# Tuning an antibody Fv against an AlpA family regulator

The target is an AlpA family phage regulatory protein from Pseudohongiella sp.

Target sequence: MNQSTPIHLLRMPDVTKRMGVSKATIYNMINEGTFPPPVKLGERTSVFPEHEVAKLQTAIIAGASNEEVKQIVISIQETRKFGH

Starting Fv, with VH and VL each numbered sequentially: VH: EVKLEESGGGLVQPGGSMKLSCVASGITFSNYSFSWVRQSPEKGLEWVAEIKSKSYNYATHYAASVKGRFTISRDDSKSSVYLQMNNLRPEDTGIYYCTTYNKDRDEIDYWGQGTSLTVSS VL: DIVLTQSPASLAVSLGQRATISCRASESLSLFDVKLLNWFQQRPGQPPKLLIYAGSYLGSGVPARFSGSGSGTDFSLNIHPMEEDDTAMYFCQQVLSLPLTFGGGTKLEIK

Predicted complex (target, then binder):
């Protein structure tokens, strides 16, 4: 956890730009468990923590298999429950 | 292609009851949360009630002005949302819109055409 | 309840010029770097339509001449260049907490 770096939150347009894929692809990946689901902020807002997106990008670039990506997503969701 | 169609409005006397319906099409209904928003010249746009999607266990919330008098409900098998309104008051007069949103897609915000309610003696 | 105060209540703008509508919130609508404020357009006889979400993101099919800005308690909607079809009521909405609340509206028309 990088204590000197503020938490930056992305919206779907930011995610699609970052990942270089369509919104539909991101939703398909969420359904398959290969992309972390959004976090709800306030009453109506869905956000994606930037550091989680970066973690996934790094793993994919390093050649992670589909199953490895799924395990990373599970780990991300566990971190949301316990980490700050 | 997403359509929300309200019905059930009309003229009613103070103290009366009315039930509004909203039929949704073009969506996977269980993924969507729904709200009723009313509009009047005196108060403008006013959020009235919401019923959340299946993933939120269909939780309901109400504006203080209607709590205890109005009941929002949904029937996912009929792709429908309802607003039961009891003990109606003149200040409940307005156009009632059914609105919807998906928790994962905050850029999606659909509104019906509205149904008119007049509470008058 | 979070109160949203819009100004001006009414605005007339010449074709091709800039229209600016303000919305001030009774408490901050910024949470982290996210702005929990939407803008709606309501043309005569129609329901409101989402124009801007999260302070500055364009709604579906909304032309780039619309833009949103601001943070904290102060937000603005800009329309440039003003076109005939932009004659409407404009509302801000906060989505931070229940009850969801709207601004009182700004009537925009051609000068």
């Amino acid at each position: 956890m990088n204590q000197s770096t503020p938490i930056h939150l992305l919206r779907m347009p930011d995610v699609t730009k970052r990942m270089g894929v369509s919104k539909a692809t991101i939703y398909n990946m969420i359904n398959e468990g290969t992309f972390p689901p959004p976090v709800k902020l306030g009453e109506r807002t869905s956000v994606f923590p930037e550091h989680e997106v970066a973690k996934l990008q790094t793993a994919i670039i390093a050649g992670a298999s589909n199953e490895e990506v799924k395990q990373i997503v599970i780990s991300i969701q566990e971190t949301r429950k316990f980490g700050h | 292609e997403v359509k929300l169609e309200e019905s059930g409005g009309g003229l009613v006397q103070p103290g009366g009851s009315m039930k509004l319906s909203c039929v949704a099409s073009g969506i996977t209904f269980s993924n969507y949360s729904f709200s009723w928003v009313r509009q009047s010249p005196e108060k403008g746009l006013e959020w009235v009630a919401e019923i959340k999607s299946k993933s939120y266990n269909y939780a309901t919330h109400y504006a203080a002005s209607v709590k205890g008098r109005f009941t929002i409900s949904r029937d996912d098998s009929k792709s429908s949302v309802y607003l039961q309104m009891n003990n109606l008051r003149p200040e409940d007069t307005g156009i009632y819109y059914c609105t919807t949103y998906n928790k994962d897609r905050d850029e999606i915000d659909y509104w019906g055409q509205g149904t008119s309610l007049t509470v008058s003696s | 309840d979070i109160v949203l105060t819009q100004s001006p209540a009414s605005l007339a703008v010449s074709l091709g010029q800039r229209a600016t509508i303000s919305c001030r919130a009774s408490e901050s609508l910024s949470l982290f770097d996210v702005k929990l404020l939407n803008w709606f357009q309501q043309r005569p006889g129609q329901p409101p339509k989402l124009l801007i979400y999260a302070g500055s993101y364009l709604g579906s099919g909304v032309p780039a001449r619309f833009s949103g800005s601001g943070s904290g308690t102060d937000f603005s909607l800009n329309i440039h260049p003003m076109e005939e079809d932009d004659t409407a009521m404009y509302f801000c909405q906060q989505v931070l907490s229940l009850p969801l609340t709207f601004g009182g509206g700004t009537k925009l028309e051609i000068k």

All structures and binding changes here come from a computational model that judges predicted interfaces; none is measured.

## Round 1

The first substitutions are VL Asp33Ser/Val34Tyr, in CDR-L1. The starting Fv, our initial template, has no reliable pose, so neither residue has assignable contacts. What the pair produces is weaker predicted binding. The variant cannot be placed reliably either, leaving the loss unexplained, and the template stays.

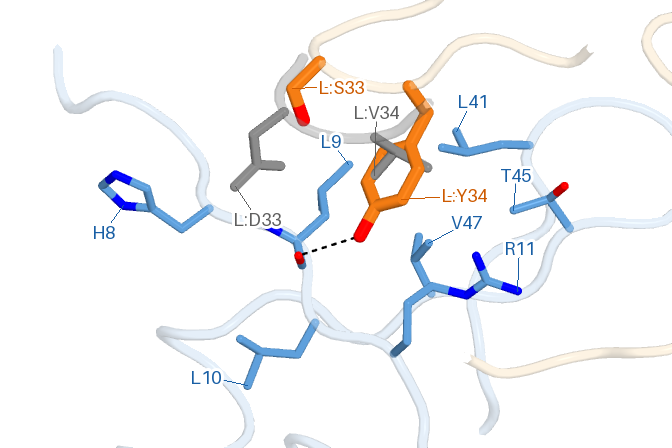
VL Asp33Ser/Val34Tyr near target His8, Leu9 and Leu41, with old side chains gray, new ones orange and target residues blue. These views use one predicted model apiece and draw its polar contacts as dashes; some don't hold up in repeat predictions, and the text doesn't count them.

## Round 2

VL Tyr53Glu changes a framework residue whose contacts are likewise unknown. This form is predicted to perform better than the template, and replaces it. VL Glu53 makes a salt bridge with target Arg11, and this pairing of opposite charges probably helps settle the Fv into a defined orientation.

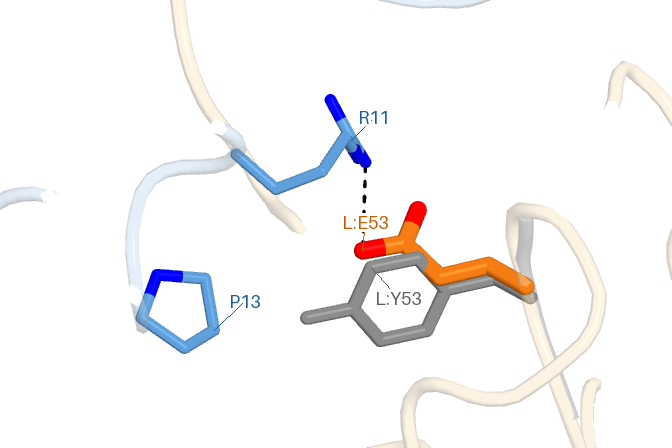
VL Tyr53Glu beside target Arg11 and Pro13.

## Round 3

VL Glu53Tyr/Gly59Leu/Ser97Lys alters the partner of target Arg11, a CDR-L2 glycine without lasting contacts, and a CDR-L3 serine grazing target Glu43. The variant is expected to lose affinity and is dropped. VL Tyr53 only brushes target Pro13 and the other two gain nothing, so the missing salt bridge is the likeliest cause.

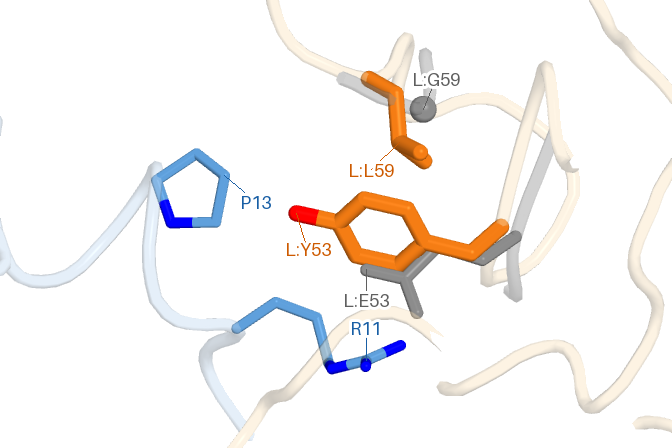
VL Glu53Tyr/Gly59Leu with target Arg11 and Pro13.

## Round 4

VH Tyr101Phe removes the hydroxyl from a CDR-H3 ring lying against target Arg44. The result is essentially unaltered predicted binding, and the template stays. The phenylalanine keeps that contact, while VL Ala54 gains one with target Arg11. The hydroxyl appears dispensable.

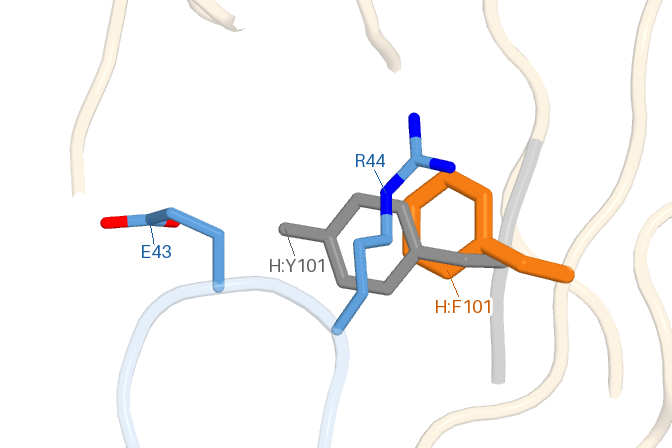
VH Tyr101Phe beside target Glu43 and Arg44.

## Round 5

Next comes VL Ala54His/Tyr57Asp/Leu96Asn. In CDR-L2, Ala54 lightly touches target Arg11, while Tyr57 rests on target Arg11 and Asp14, hydrogen-bonding to the latter. VL Leu96 skims target Gly42 and Glu43. In the model, this form performs worse than the template and is discarded.

VL His54 hydrogen-bonds to target Arg11 and Thr45, and VL Asp57 forms a salt bridge with that arginine. However, VL Asp33 loses contacts with target His8 and Leu9, and VH Asp106 a hydrogen bond to target Tyr27. New local bonds may not repay disruption elsewhere.

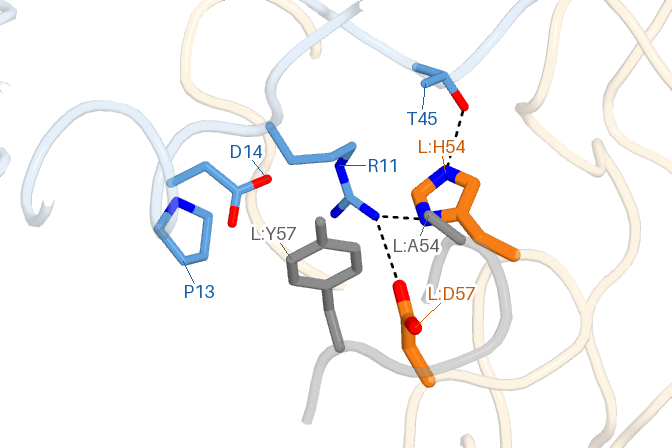
VL Ala54His/Tyr57Asp near target Arg11, Asp14 and Thr45.

## Round 6

VL Leu31Asn/Leu36Ile/Leu96Lys replaces two CDR-L1 leucines, resting on target Leu41 and Thr45 respectively, and the peripheral VL Leu96. The variant is predicted to lose affinity, so the template stands. VL Asn31 and Ile36 both meet target Leu41, but position 36 leaves target Thr45 and VL Phe32 leaves target Leu41. The loop's hydrophobic fit seems to suffer.

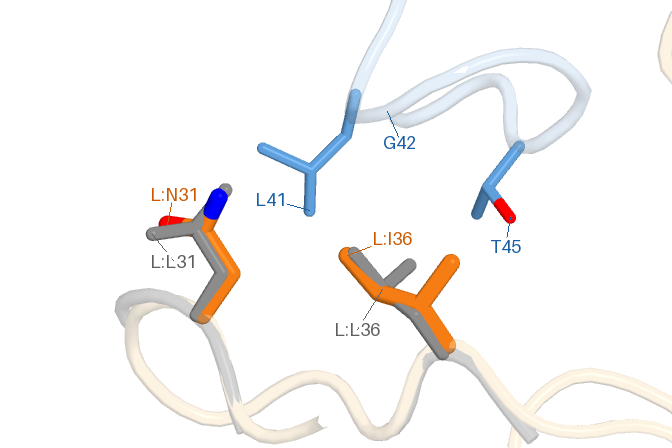
VL Leu31Asn/Leu36Ile near target Leu41, Gly42 and Thr45.

## Round 7

VL Phe32Tyr/Ser97Lys changes a ring lying on target Leu9 and Leu41 and the serine near target Glu43. The pair produces tighter modelled binding, and both enter the template. VL Tyr32 additionally reaches target Ile7, VL Ala54 settles against target Arg11, and VL Lys97 remains marginal. Broader packing is a plausible reason, though neither substitution is tested alone.

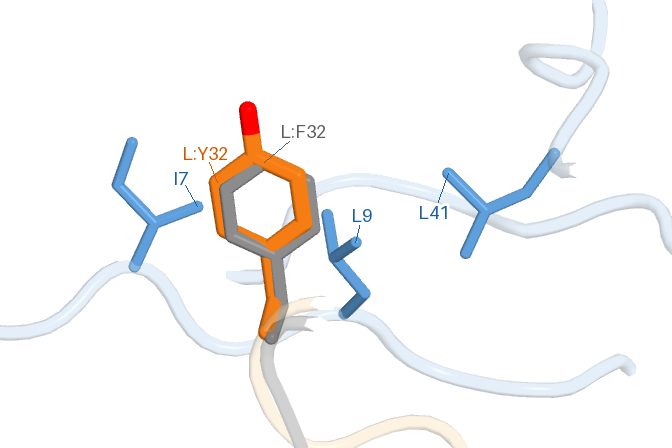
VL Phe32Tyr with target Ile7, Leu9 and Leu41.

## Round 8

In VL Tyr57Ser/Leu96His/Leu98Trp, the outgoing tyrosine covers target Arg11, Pro13 and Asp14, VL Leu96 is peripheral, and VL Leu98 leans on target Glu43. This form is computed to perform far worse than the template and is dropped. No dependable pose remains to explain why, but removing a broad ring while adding bulk to CDR-L3 could spoil the fit.

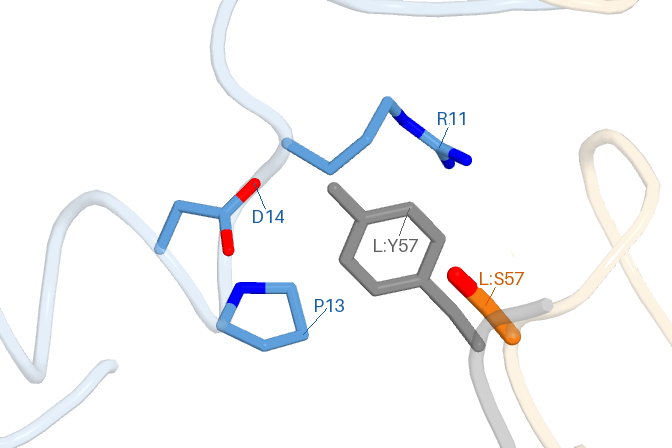
VL Tyr57Ser with target Arg11, Pro13 and Asp14.

## Round 9

VH Tyr101Phe returns on the updated template, where the tyrosine still meets target Arg44. The variant is expected to keep roughly the same affinity and is not adopted. The ring contact persists, while VH Asp109 loses its salt bridge to the same arginine, suggesting that this bridge adds little here.

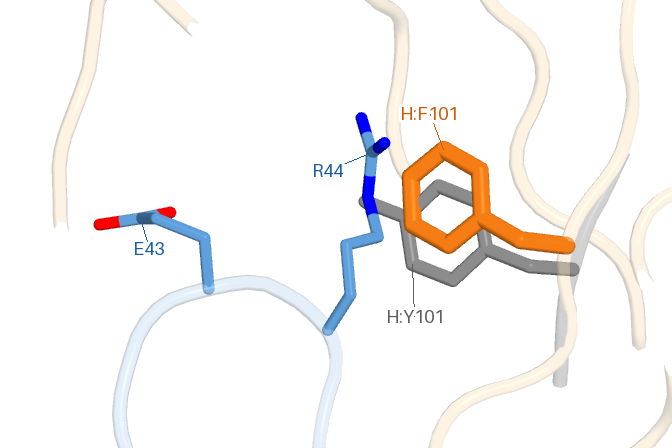
VH Tyr101Phe near target Glu43 and Arg44.

## Round 10

VL Leu36Met exchanges the leucine resting on target Thr45. What it produces is weaker predicted binding, so leucine stays. Methionine touches more of the target, reaching Leu41, Gly42 and Thr45, so contacts do not explain the loss. Ordering its more flexible side chain may carry a cost.

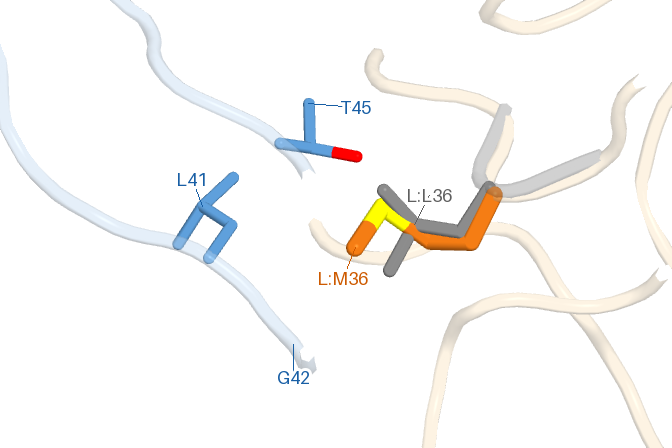
VL Leu36Met with target Leu41, Gly42 and Thr45.

## Round 11

VH Tyr56Ile/Tyr101Arg replaces a CDR-H2 ring grazing target Lys40 and the ring on target Arg44. This form is predicted to perform far worse than the template and is set aside.

VH Ile56 makes no lasting contact. VH Arg101 hydrogen-bonds to the backbone of target Arg44 but brings two positive charges together. VH Lys52 also approaches target Lys40, and VH Lys103 loses several contacts. Repulsion probably contributes.

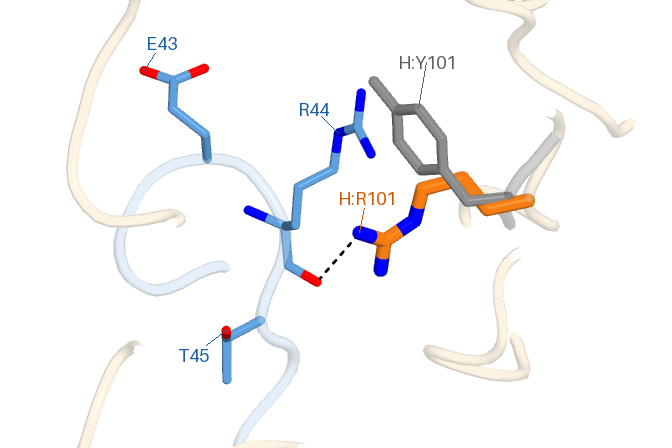
VH Tyr101Arg beside target Glu43, Arg44 and Thr45.

## Round 12

VH Tyr101Ile/Lys103Val/Asp104His accompanies VL Leu31Val. VH Tyr101 meets target Arg44, VH Lys103 contacts much of the target's Lys40 to Ser46 stretch, VH Asp104 pairs with target Lys40, and VL Leu31 touches target Leu41. The variant is expected to lose a great deal of affinity and is dropped. Its pose is uncertain, but removing a ring, hydrogen-bond donors and a salt bridge together may undermine CDR-H3.

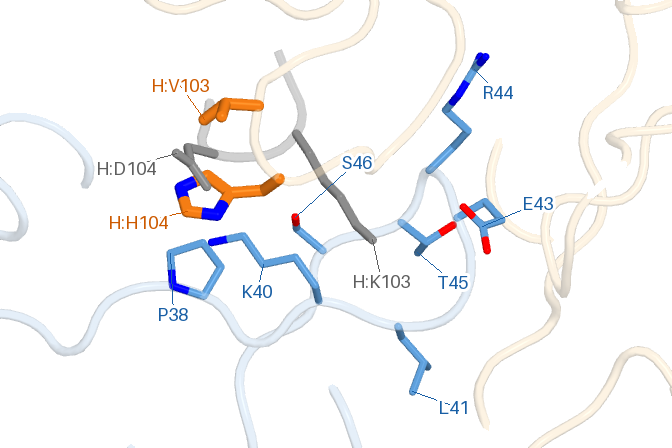
VH Lys103Val/Asp104His laid onto the template's pose, near target Lys40, Glu43, Arg44 and Ser46.

## Round 13

In VH Tyr101Phe/Ile108Asp/Asp109Glu, the original tyrosine rests on target Arg44, the aspartate forms a salt bridge with it, and the isoleucine has no stable target partner. The combination produces tighter predicted binding and becomes the template.

VH Phe101 keeps its packing, neither new acid holds the target steadily, and VH Ser35 loses a hydrogen bond to target Arg44. These contacts do not explain the gain, although extra negative charge may suit this basic region.

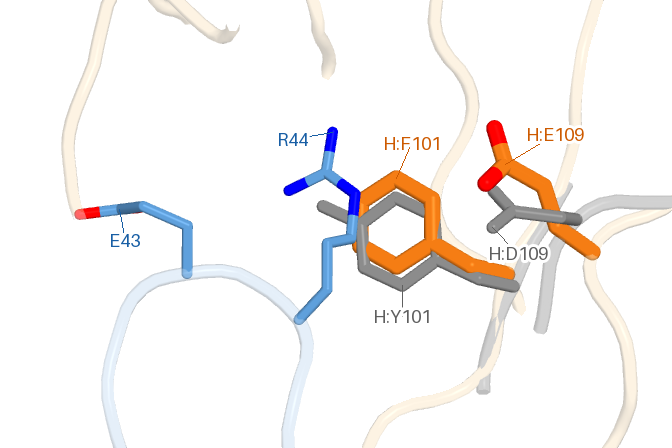
VH Tyr101Phe/Asp109Glu with target Glu43 and Arg44.

## Round 14

VH Phe101Ile joins VL Asp33Ser/Leu96Gly/Leu100Ile. VH Phe101 lies on target Arg44, VL Asp33 hydrogen-bonds to target His8 and the Leu9 backbone, VL Leu96 is peripheral, and VL Leu100 contacts target Glu43 and Arg44. In the model, this form performs far worse than the template, which stays.

Both isoleucines retain their contacts, but VL Ser33 disengages. VH Glu50 loses its salt bridge to target Arg44, and VH Lys103 its packing against target Lys40. The missing polar bonds may account for part of the drop.

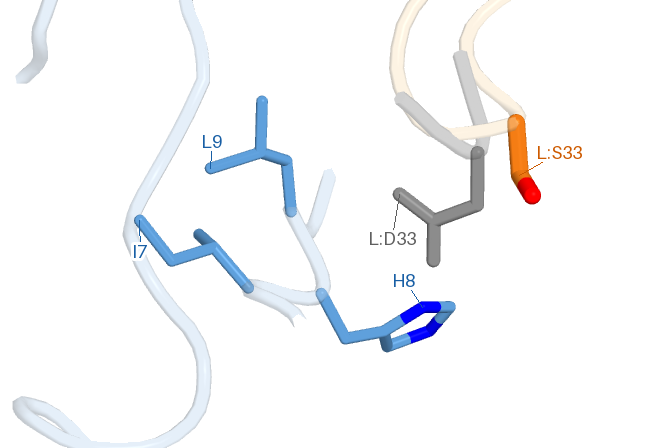
VL Asp33Ser beside target Ile7, His8 and Leu9.

## Round 15

VH Lys103Asp comes with VL Leu31Lys/Gly59Ala/Leu96Gln. VH Lys103 lies against target Lys40 and bonds through its backbone to target Ser46. VL Leu31 touches target Leu41, and the other two make little or no contact. The variant is predicted to gain affinity, and all four substitutions carry forward.

The new residues make light contact at most. VH Asp106, however, leaves target Arg11 and Met12 for a salt bridge with target Lys40 and packing against target Arg44 and Thr45. Removing a positive charge beside that lysine may encourage the rearrangement, though no substitution is isolated.

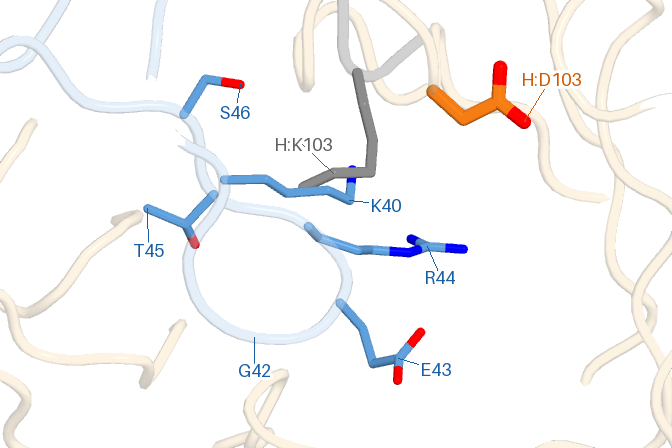
VH Lys103Asp near target Lys40, Arg44, Thr45 and Ser46.

## Round 16

VH Glu109Trp is combined with VL Lys31Trp/Leu100His. VH Glu109 now forms a salt bridge with target Arg44, VL Lys31 brushes target Leu9 and Leu41, and VL Leu100 meets target Glu43 and Arg44. What this set produces is much weaker predicted binding, and the template stands.

VL Trp31 rests on target Leu41, while VH Trp109 and VL His100 simply lie against target Arg44. VL Val95 loses its backbone hydrogen bond with target Glu43. Although VH Glu50 regains its bridge to target Arg44, VH Lys52 brings positive charge close. The bulkier residues probably disturb the fit around this target loop.

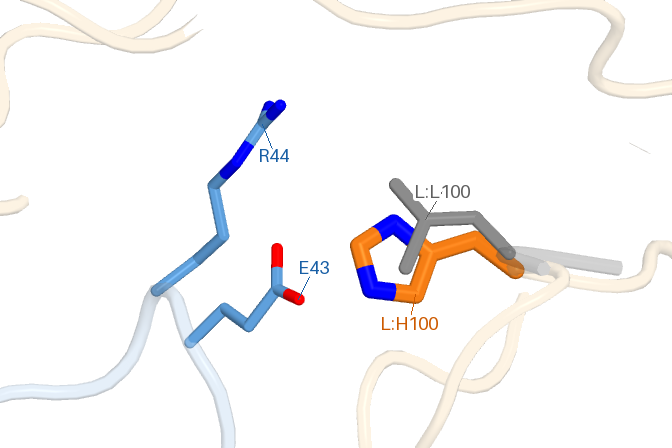
VL Leu100His beside target Glu43 and Arg44.

## What the target wants

The best design is the round 15 template, predicted to bind far better than the start. It carries VH Tyr101Phe/Lys103Asp/Ile108Asp/Asp109Glu and VL Leu31Lys/Phe32Tyr/Tyr53Glu/Gly59Ala/Leu96Gln/Ser97Lys.

Final sequence: VH: EVKLEESGGGLVQPGGSMKLSCVASGITFSNYSFSWVRQSPEKGLEWVAEIKSKSYNYATHYAASVKGRFTISRDDSKSSVYLQMNNLRPEDTGIYYCTTFNDDRDEDEYWGQGTSLTVSS VL: DIVLTQSPASLAVSLGQRATISCRASESLSKYDVKLLNWFQQRPGQPPKLLIEAGSYLASGVPARFSGSGSGTDFSLNIHPMEEDDTAMYFCQQVQKLPLTFGGGTKLEIK

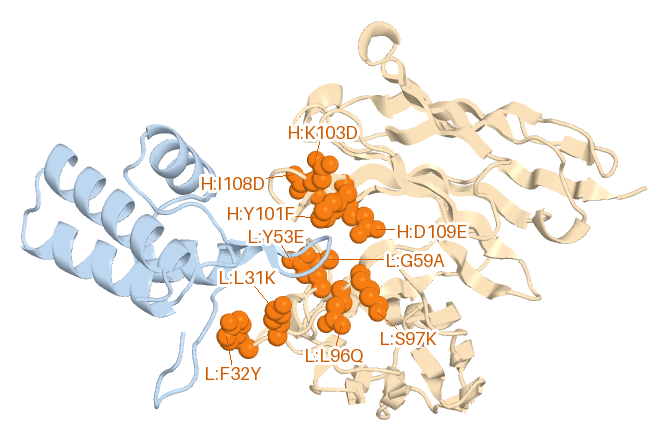
The final complex, with the target pale blue, the Fv pale orange and side chains that differ from the start as orange spheres.

The predictions favor acids facing the target's basic residues. VL Glu53 opposite target Arg11 is the clearest case, supported by a single substitution. In CDR-H3, Asp106, Glu107 and Glu109 pair with target Lys40, Lys23 and Arg44 respectively.

They also favor aromatic rings: phenylalanine or tyrosine at VH 101 against target Arg44, VL Tyr57 over target Arg11 and Asp14, and VL Tyr32 on target Ile7 and Leu9. VL Val34 and Leu36 supply compact hydrophobic packing around target Leu41, and VL Asp33 hydrogen-bonds to target His8 and Leu9. Aliphatic VL Val95, Leu98 and Leu100 hold the target's Glu43 and Arg44 loop.

The predictions argue against methionine at VL 36. Less certainly, because these changes come in groups, they disfavor positive charge near target Arg44, serine at VL 33 or 57, and bulky rings in CDR-L3. Additional contacts alone do not ensure better predicted binding, so check what the rest of the interface gives up for them.